# Fitting a minibinder to a putative Aeromonas protease

A protein surface that mixes oily and charged side chains sets a binder two tasks: covering the hydrophobic groups, and avoiding the burial of charges without partners. The largely helical site considered here, with leucines, valines and phenylalanines lying among glutamates and basic residues, poses both. It belongs to a DUF2268 domain-containing putative Zn-dependent protease from Aeromonas veronii, and the sequence shown may be one domain of that protein. All structures and binding outcomes here come from computation, not measurement.

Target: MIITELPAVLAHEVHHIVQKKNKVEAETLAETLIFEGLACYFEQRFNGGTLPSLFKESHHHDWQSLLAEMTPHLSSKQFNFLDFFYCRDNRPFPKYAGYWVGFNLVANYLAKNGLNEIEVMGLPAEAYFN

Starting minibinder, 67 residues: SAFEKAKEELKKQFEGIGFTEKQYDFLAKTLLKVSKNPEEAFELAREAKEKMEKNGFTSFDREKFLQ

Modelled complex:
């Protein structure tokens, strides 16, 4: 039975709908990393702090090293979403790597600033990279 | 209160999903915080549920959602 994932997935999608309502842009890879990272952060908070099961594979990998590999593509509006965020057969990245990288960028920023993923609606994606 | 009314509406919309009381509290607070009014909060919640229904509650798979 896969219904144990339903609350977490619903939470993730609720945040995306909120982001779309607030006209958050996700055209570049950088913007998409943050778009998905915010939703993953909300998913974790919704579930009482439990790390999303989405990261089962990718949490074994250094997210900063993965980000370094993605860096040449960050400004691209023509990246292949599935290569970065689905990663079929763990290629070219570990499964769901983009979610893991985005999550960590968001988590670092929010922790540093004492904020949550709802309070930062409208913050440009570039803020999370430095 | 608007919070309690929002929780009651969310419990109707998501009956059977398996949310805890704390999860309903969190969701209601979040949706009311980001909405102009309670009506907008309920529409956002309904939209999310409709997306899940299109993918099937009993056989949900994140792969389907990513496409």

In the starting model, the binder's first helix and the following loop lie against target P7, L10 and F46. Its second helix meets target F42, F46 and V18, its third runs along the target helix from L6 to K21, and its tail reaches toward target E43 and Y86.

Each round makes one substitution in the template, meaning the best design up to that point, and is judged against it.

## Round 1: R62I

Binder R62, in the tail, forms a salt bridge with target E43 and rests against target V9 and L54. With isoleucine here, the design is predicted to bind more weakly, and the template stays as it is. The variant has no reliable modelled position on the target. A short, neutral side chain cannot pair with E43, which probably accounts for some of the loss.

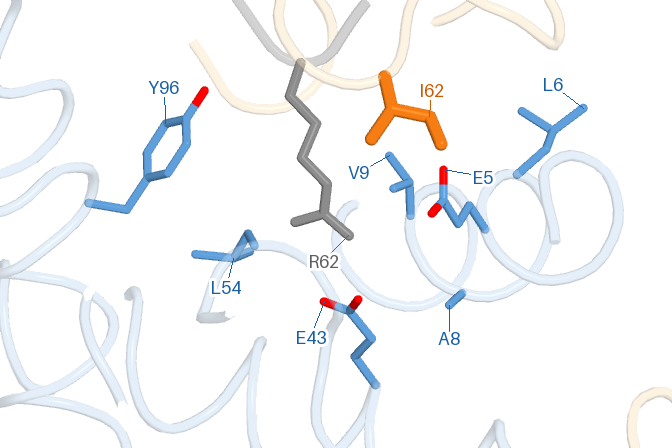
R62I near target E5, V9, E43 and L54, with the old side chain in gray, the new one in orange and target residues in blue. The close-ups each come from a single predicted structure, whose polar contacts are dashed; only those that persist from model to model count as bonds in the text.

## Round 2: E40Y

In the binder's third helix, E40 lies alongside target K21 and makes a salt bridge to it. Predicted affinity decreases with tyrosine, so E40 stays. The complex cannot be modelled with confidence, but the chemistry suggests that a neutral ring is a poor replacement for the lysine's negative partner.

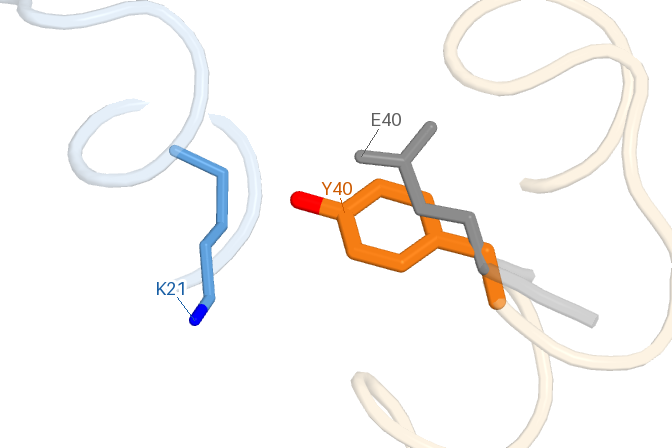
E40Y beside target K21.

## Round 3: M52F

Binder M52, also in the third helix, touches target L6 and L10. Computed binding is essentially unchanged by phenylalanine, and the template keeps methionine. The ring maintains those contacts and also reaches target V9. This patch seems to accept either hydrophobic side chain, and an added contact need not bring an advantage.

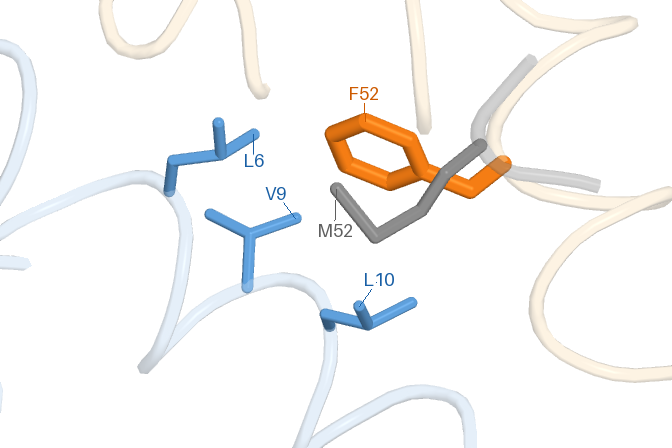
M52F with target L6, V9 and L10.

## Round 4: V34K

Binder V34, in the second helix, sits against target V18. The lysine variant is expected to be a much weaker binder and is discarded. No dependable pose emerges. Plausibly, the long, charged side chain disrupts a compact hydrophobic contact and is costly to strip of water.

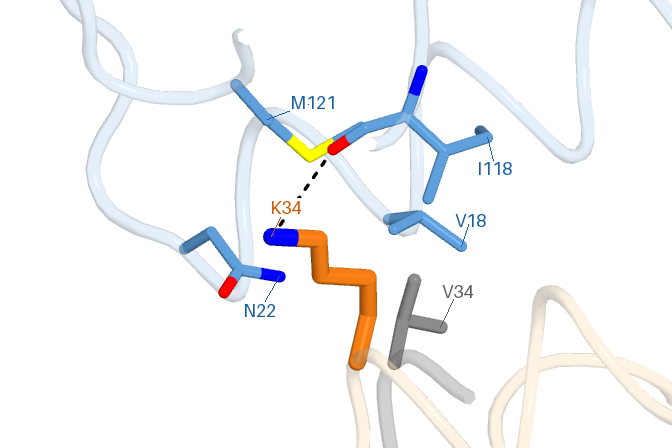
V34K near target V18, N22, I118 and M121.

## Round 5: K64Y

K64 is in the binder's tail and has no lasting contact with the target. Predicted affinity increases with tyrosine, and K64Y enters the template. The new residue makes no persistent contact either, so the interface does not explain the gain. An effect on the tail's conformation or charge is possible.

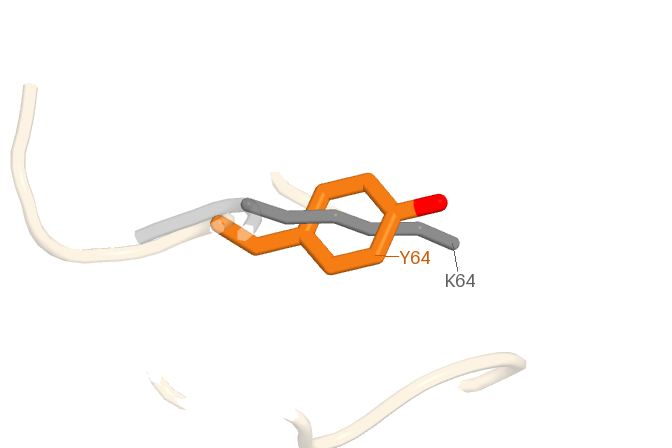
K64Y, with no target residue near enough to draw.

## Round 6: K51R

From the third helix, binder K51 forms a salt bridge with target E13, close to the like charge of target K20. Substituting arginine is expected to reduce affinity, so lysine is retained. Arginine keeps the bridge, remains near K20 and adds contact with target I17, but the backbone hydrogen bond between binder V34 and target K21 disappears. The bulkier group may shift how the binder sits.

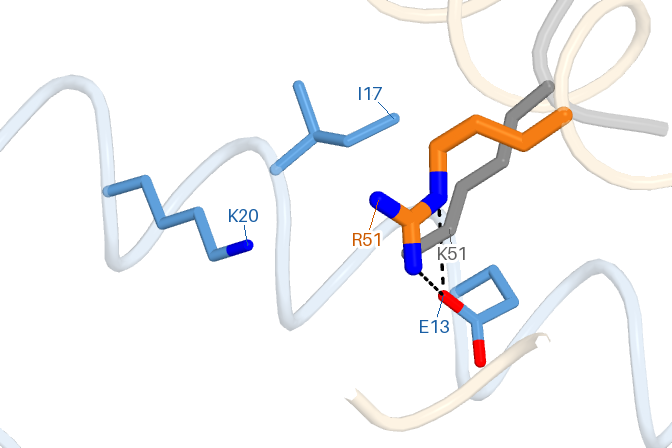
K51R among target E13, I17 and K20.

## Round 7: R62K

In the current template, binder R62 bridges to target E5 as well as E43, while still touching target V9 and L54. Lysine preserves the positive charge. The variant is predicted to bind more weakly and is not kept.

K62 no longer engages the target consistently. Binder V34 also loses its hydrogen bond to target K21, and binder L66 its contact with target Y86. Charge alone appears insufficient: arginine's longer reach and broad guanidinium group probably suit these glutamates better.

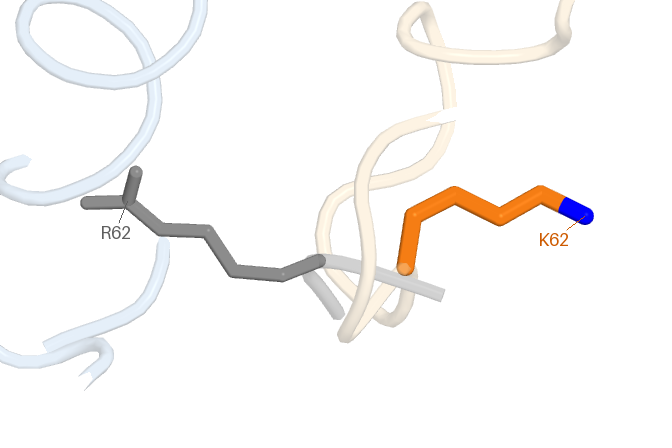
R62K, with the old binder overlaid on the new pose and no target residue close enough to show.

## Round 8: R62F

This substitution puts an aromatic ring in place of the binder arginine that joins target E5 and E43 beside V9 and L54. Computed binding goes down sharply, and R62 remains. The variant's placement is uncertain. Together, the isoleucine, lysine and phenylalanine results suggest that this spot needs arginine's combination of charge, length and hydrogen bonding.

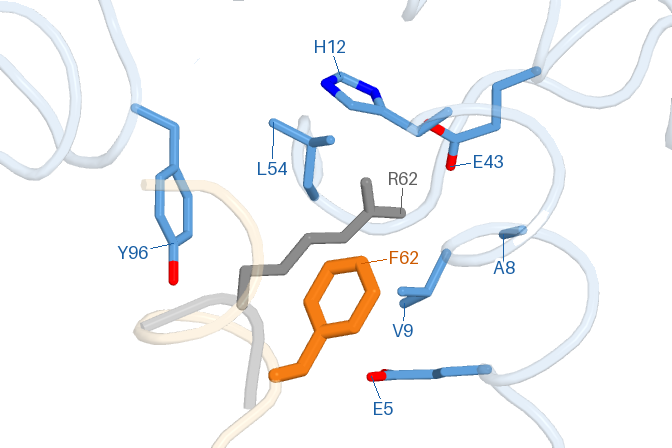
R62F near target E5, V9, H12, E43 and L54.

## Round 9: F42L

The binder's own F42, in its third helix, makes no sustained contact with the target. With leucine, the design is predicted to bind more tightly, and F42L joins K64Y in the template. L42 does not engage the target either, leaving the result unexplained by contacts. A change in the binder's internal packing is one possibility.

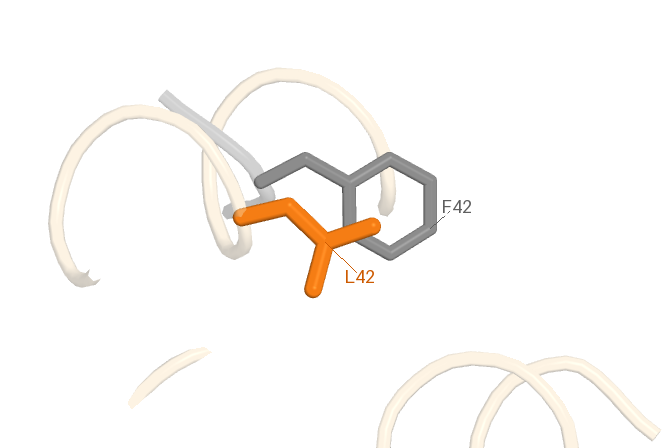
Binder F42L, with no target residue within drawing range.

## Round 10: F57K

Binder F57, late in the third helix, leans on target L6. Predicted affinity decreases when it becomes lysine, and the template is unchanged. K57 has no stable contact with the target. Binder L27 gains contact with target F46, while binder V34 loses its hydrogen bond to target K21. A charged side chain is probably a poorer neighbor for L6 than the ring.

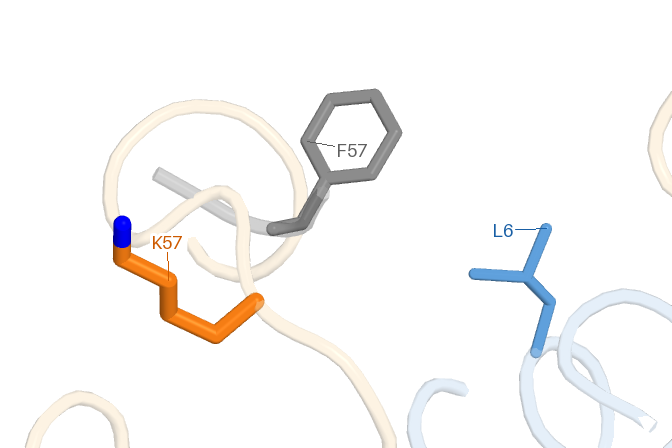
F57K beside target L6.

## Round 11: F14Y

F14, in the binder's first helix, rests on target L10. Tyrosine adds a hydroxyl to that ring. This variant is expected to be a much stronger binder and becomes the template, carrying F42L and K64Y with it.

Y14 still touches L10, with no hydrogen bond to the target evident. Elsewhere, binder L27 gains contact with target F42, and binder M52 takes up contact with target L6 as binder F57 lets go. The hydroxyl may adjust how the helices settle on the site, though the contacts do not clearly explain so large a gain.

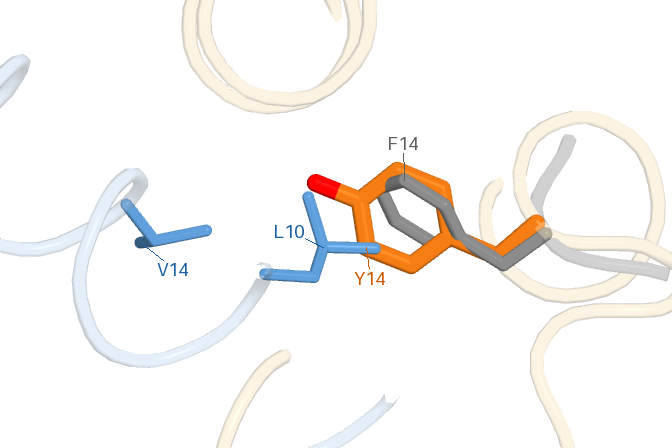
F14Y with target L10 and V14.

## Round 12: L31I

Binder L31, in the second helix, only grazes target V14. Changing it to isoleucine is expected to reduce affinity greatly, so leucine stays. The model yields no trustworthy pose, and such a marginal contact hardly explains the drop. Isoleucine branches closer to the backbone and is less favorable in helices, which may disturb the binder's own structure.

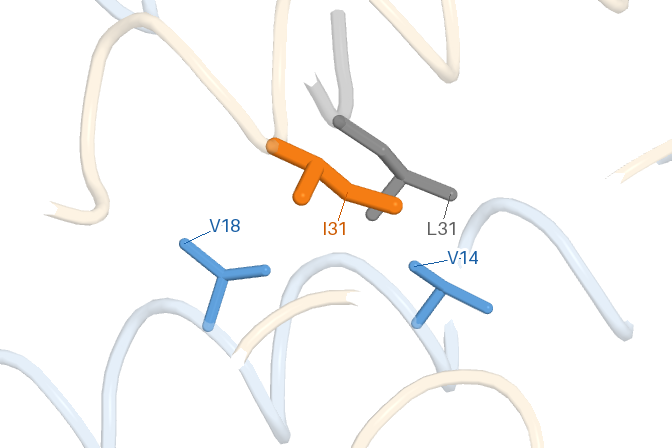
L31I near target V14 and V18.

## Round 13: F65L

In the template, F65 of the binder's tail touches target I2. With leucine, predicted affinity is about the same, and the substitution is not adopted. L65 meets target V9 instead, and binder F57 regains target L6. The tail seems able to exchange one hydrophobic contact for another.

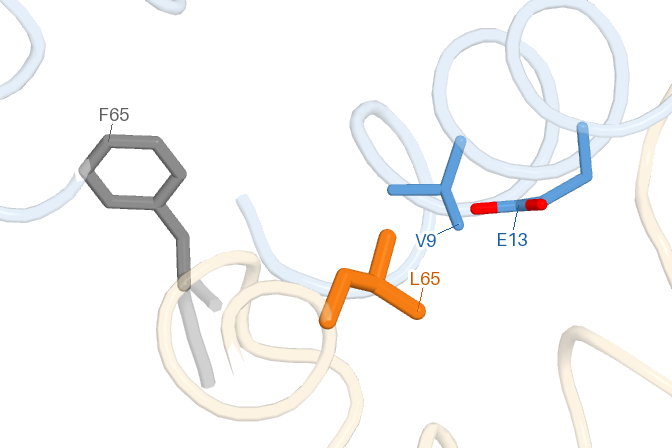
F65L with target V9 and E13, the old binder superimposed on the new pose.

## Round 14: F26Y

From the second helix, binder F26 nestles against target F42, R45 and F46. The tyrosine variant is predicted to bind far more weakly, and the template retains phenylalanine.

Y26 keeps those neighbors and adds a hydrogen bond to target E117. Binder Q23 gains a hydrogen bond to the backbone of target F46, and binder L27 and K29 pick up target F46 and I118, respectively. However, binder I17, T30 and A48 lose their respective contacts with target P7, I118 and E13. Accommodating the hydroxyl may pull the binder into a poorer overall fit, despite the new bonds.

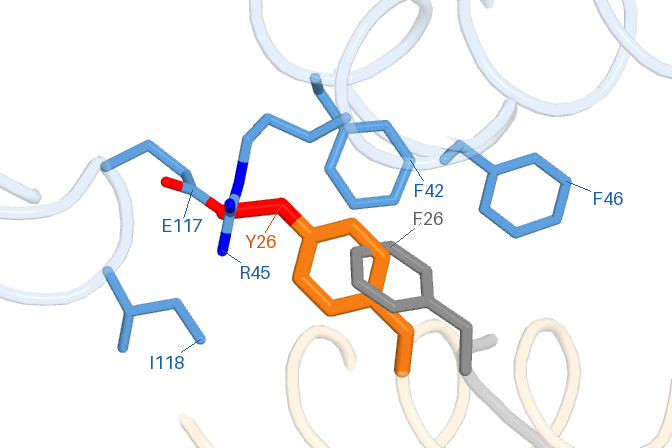
F26Y among target F42, R45, F46, E117 and I118.

## Round 15: A48K

Binder A48 presents a methyl group from the third helix to target E13 and V14. Computed binding goes down steeply with lysine, so alanine is kept. No convincing arrangement of the complex is found. Although E13 offers an opposite charge, the helices probably approach too closely to leave room for lysine.

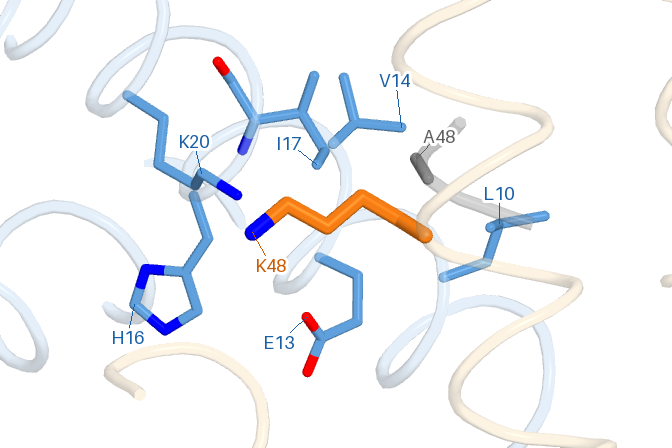
A48K overlaid on the earlier design's pose, near target L10, E13, V14 and I17.

## Round 16: F60E

F60, at the end of the binder's third helix, touches target L6 and V9 in the starting model but has no persistent target contact in the template. Predicted affinity decreases greatly with glutamate, and F60 stays. E60 finds no regular partner, and binder L27 loses target F42. These contacts explain little; the ring may support the binder's fold, or a negative charge may be unwelcome near the target's glutamates.

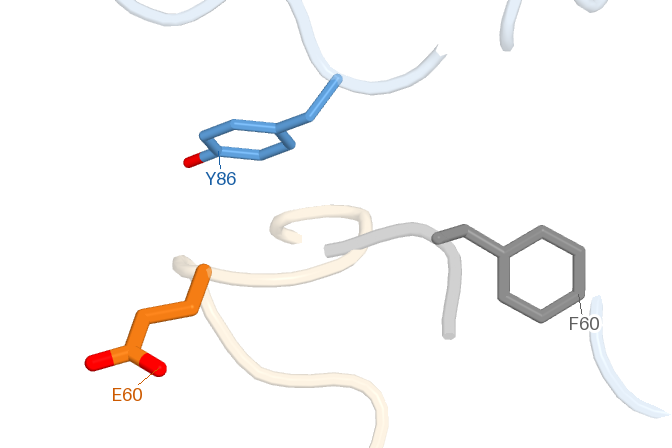
F60E with target Y86, the old binder overlaid on the new pose.

## The resulting design

The best design is the template from round 11, combining F14Y, F42L and K64Y. It is predicted to bind far more tightly than the starting minibinder, with a confidently modelled interface.

Final minibinder: SAFEKAKEELKKQYEGIGFTEKQYDFLAKTLLKVSKNPEEALELAREAKEKMEKNGFTSFDREYFLQ

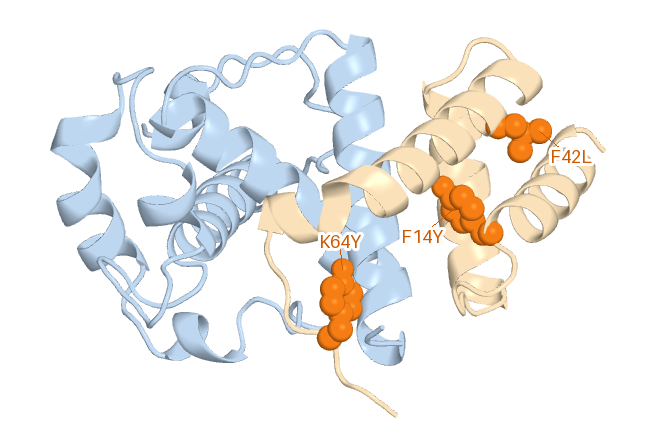
The whole final complex, with the target in pale blue, the binder in pale orange and side chains that differ from the start as orange spheres.

## What this target asks of a binder

The predictions favor close-fitting hydrophobic coverage. Binder Y14, I17, F19 and M52 surround target L10, with tyrosine strongly preferred to phenylalanine at 14. Against target F42, R45 and F46, the preference reverses, and binder position 26 does best as phenylalanine. Binder V34 over target V18 and A48 against target V14 appear to need compact, nonpolar side chains. Binder Q23, L27, T30, L44 and D61 also contribute modelled contacts, but were not varied.

Around this core, the predictions favor specific charge pairs: binder E40 with target K21, binder K51 with target E13, and binder R62 with target E5 and E43. Even exchanging lysine and arginine at 51 or 62 lowers predicted affinity.

Binder positions with little or no target contact matter too, with L31, L42, F60 and Y64 each favored over the alternative tried. Positions 52 and 65 tolerate a different hydrophobic residue. The predictions argue against lysine at 34, 48 or 57, glutamate at 60, and neutral replacements for E40 or R62.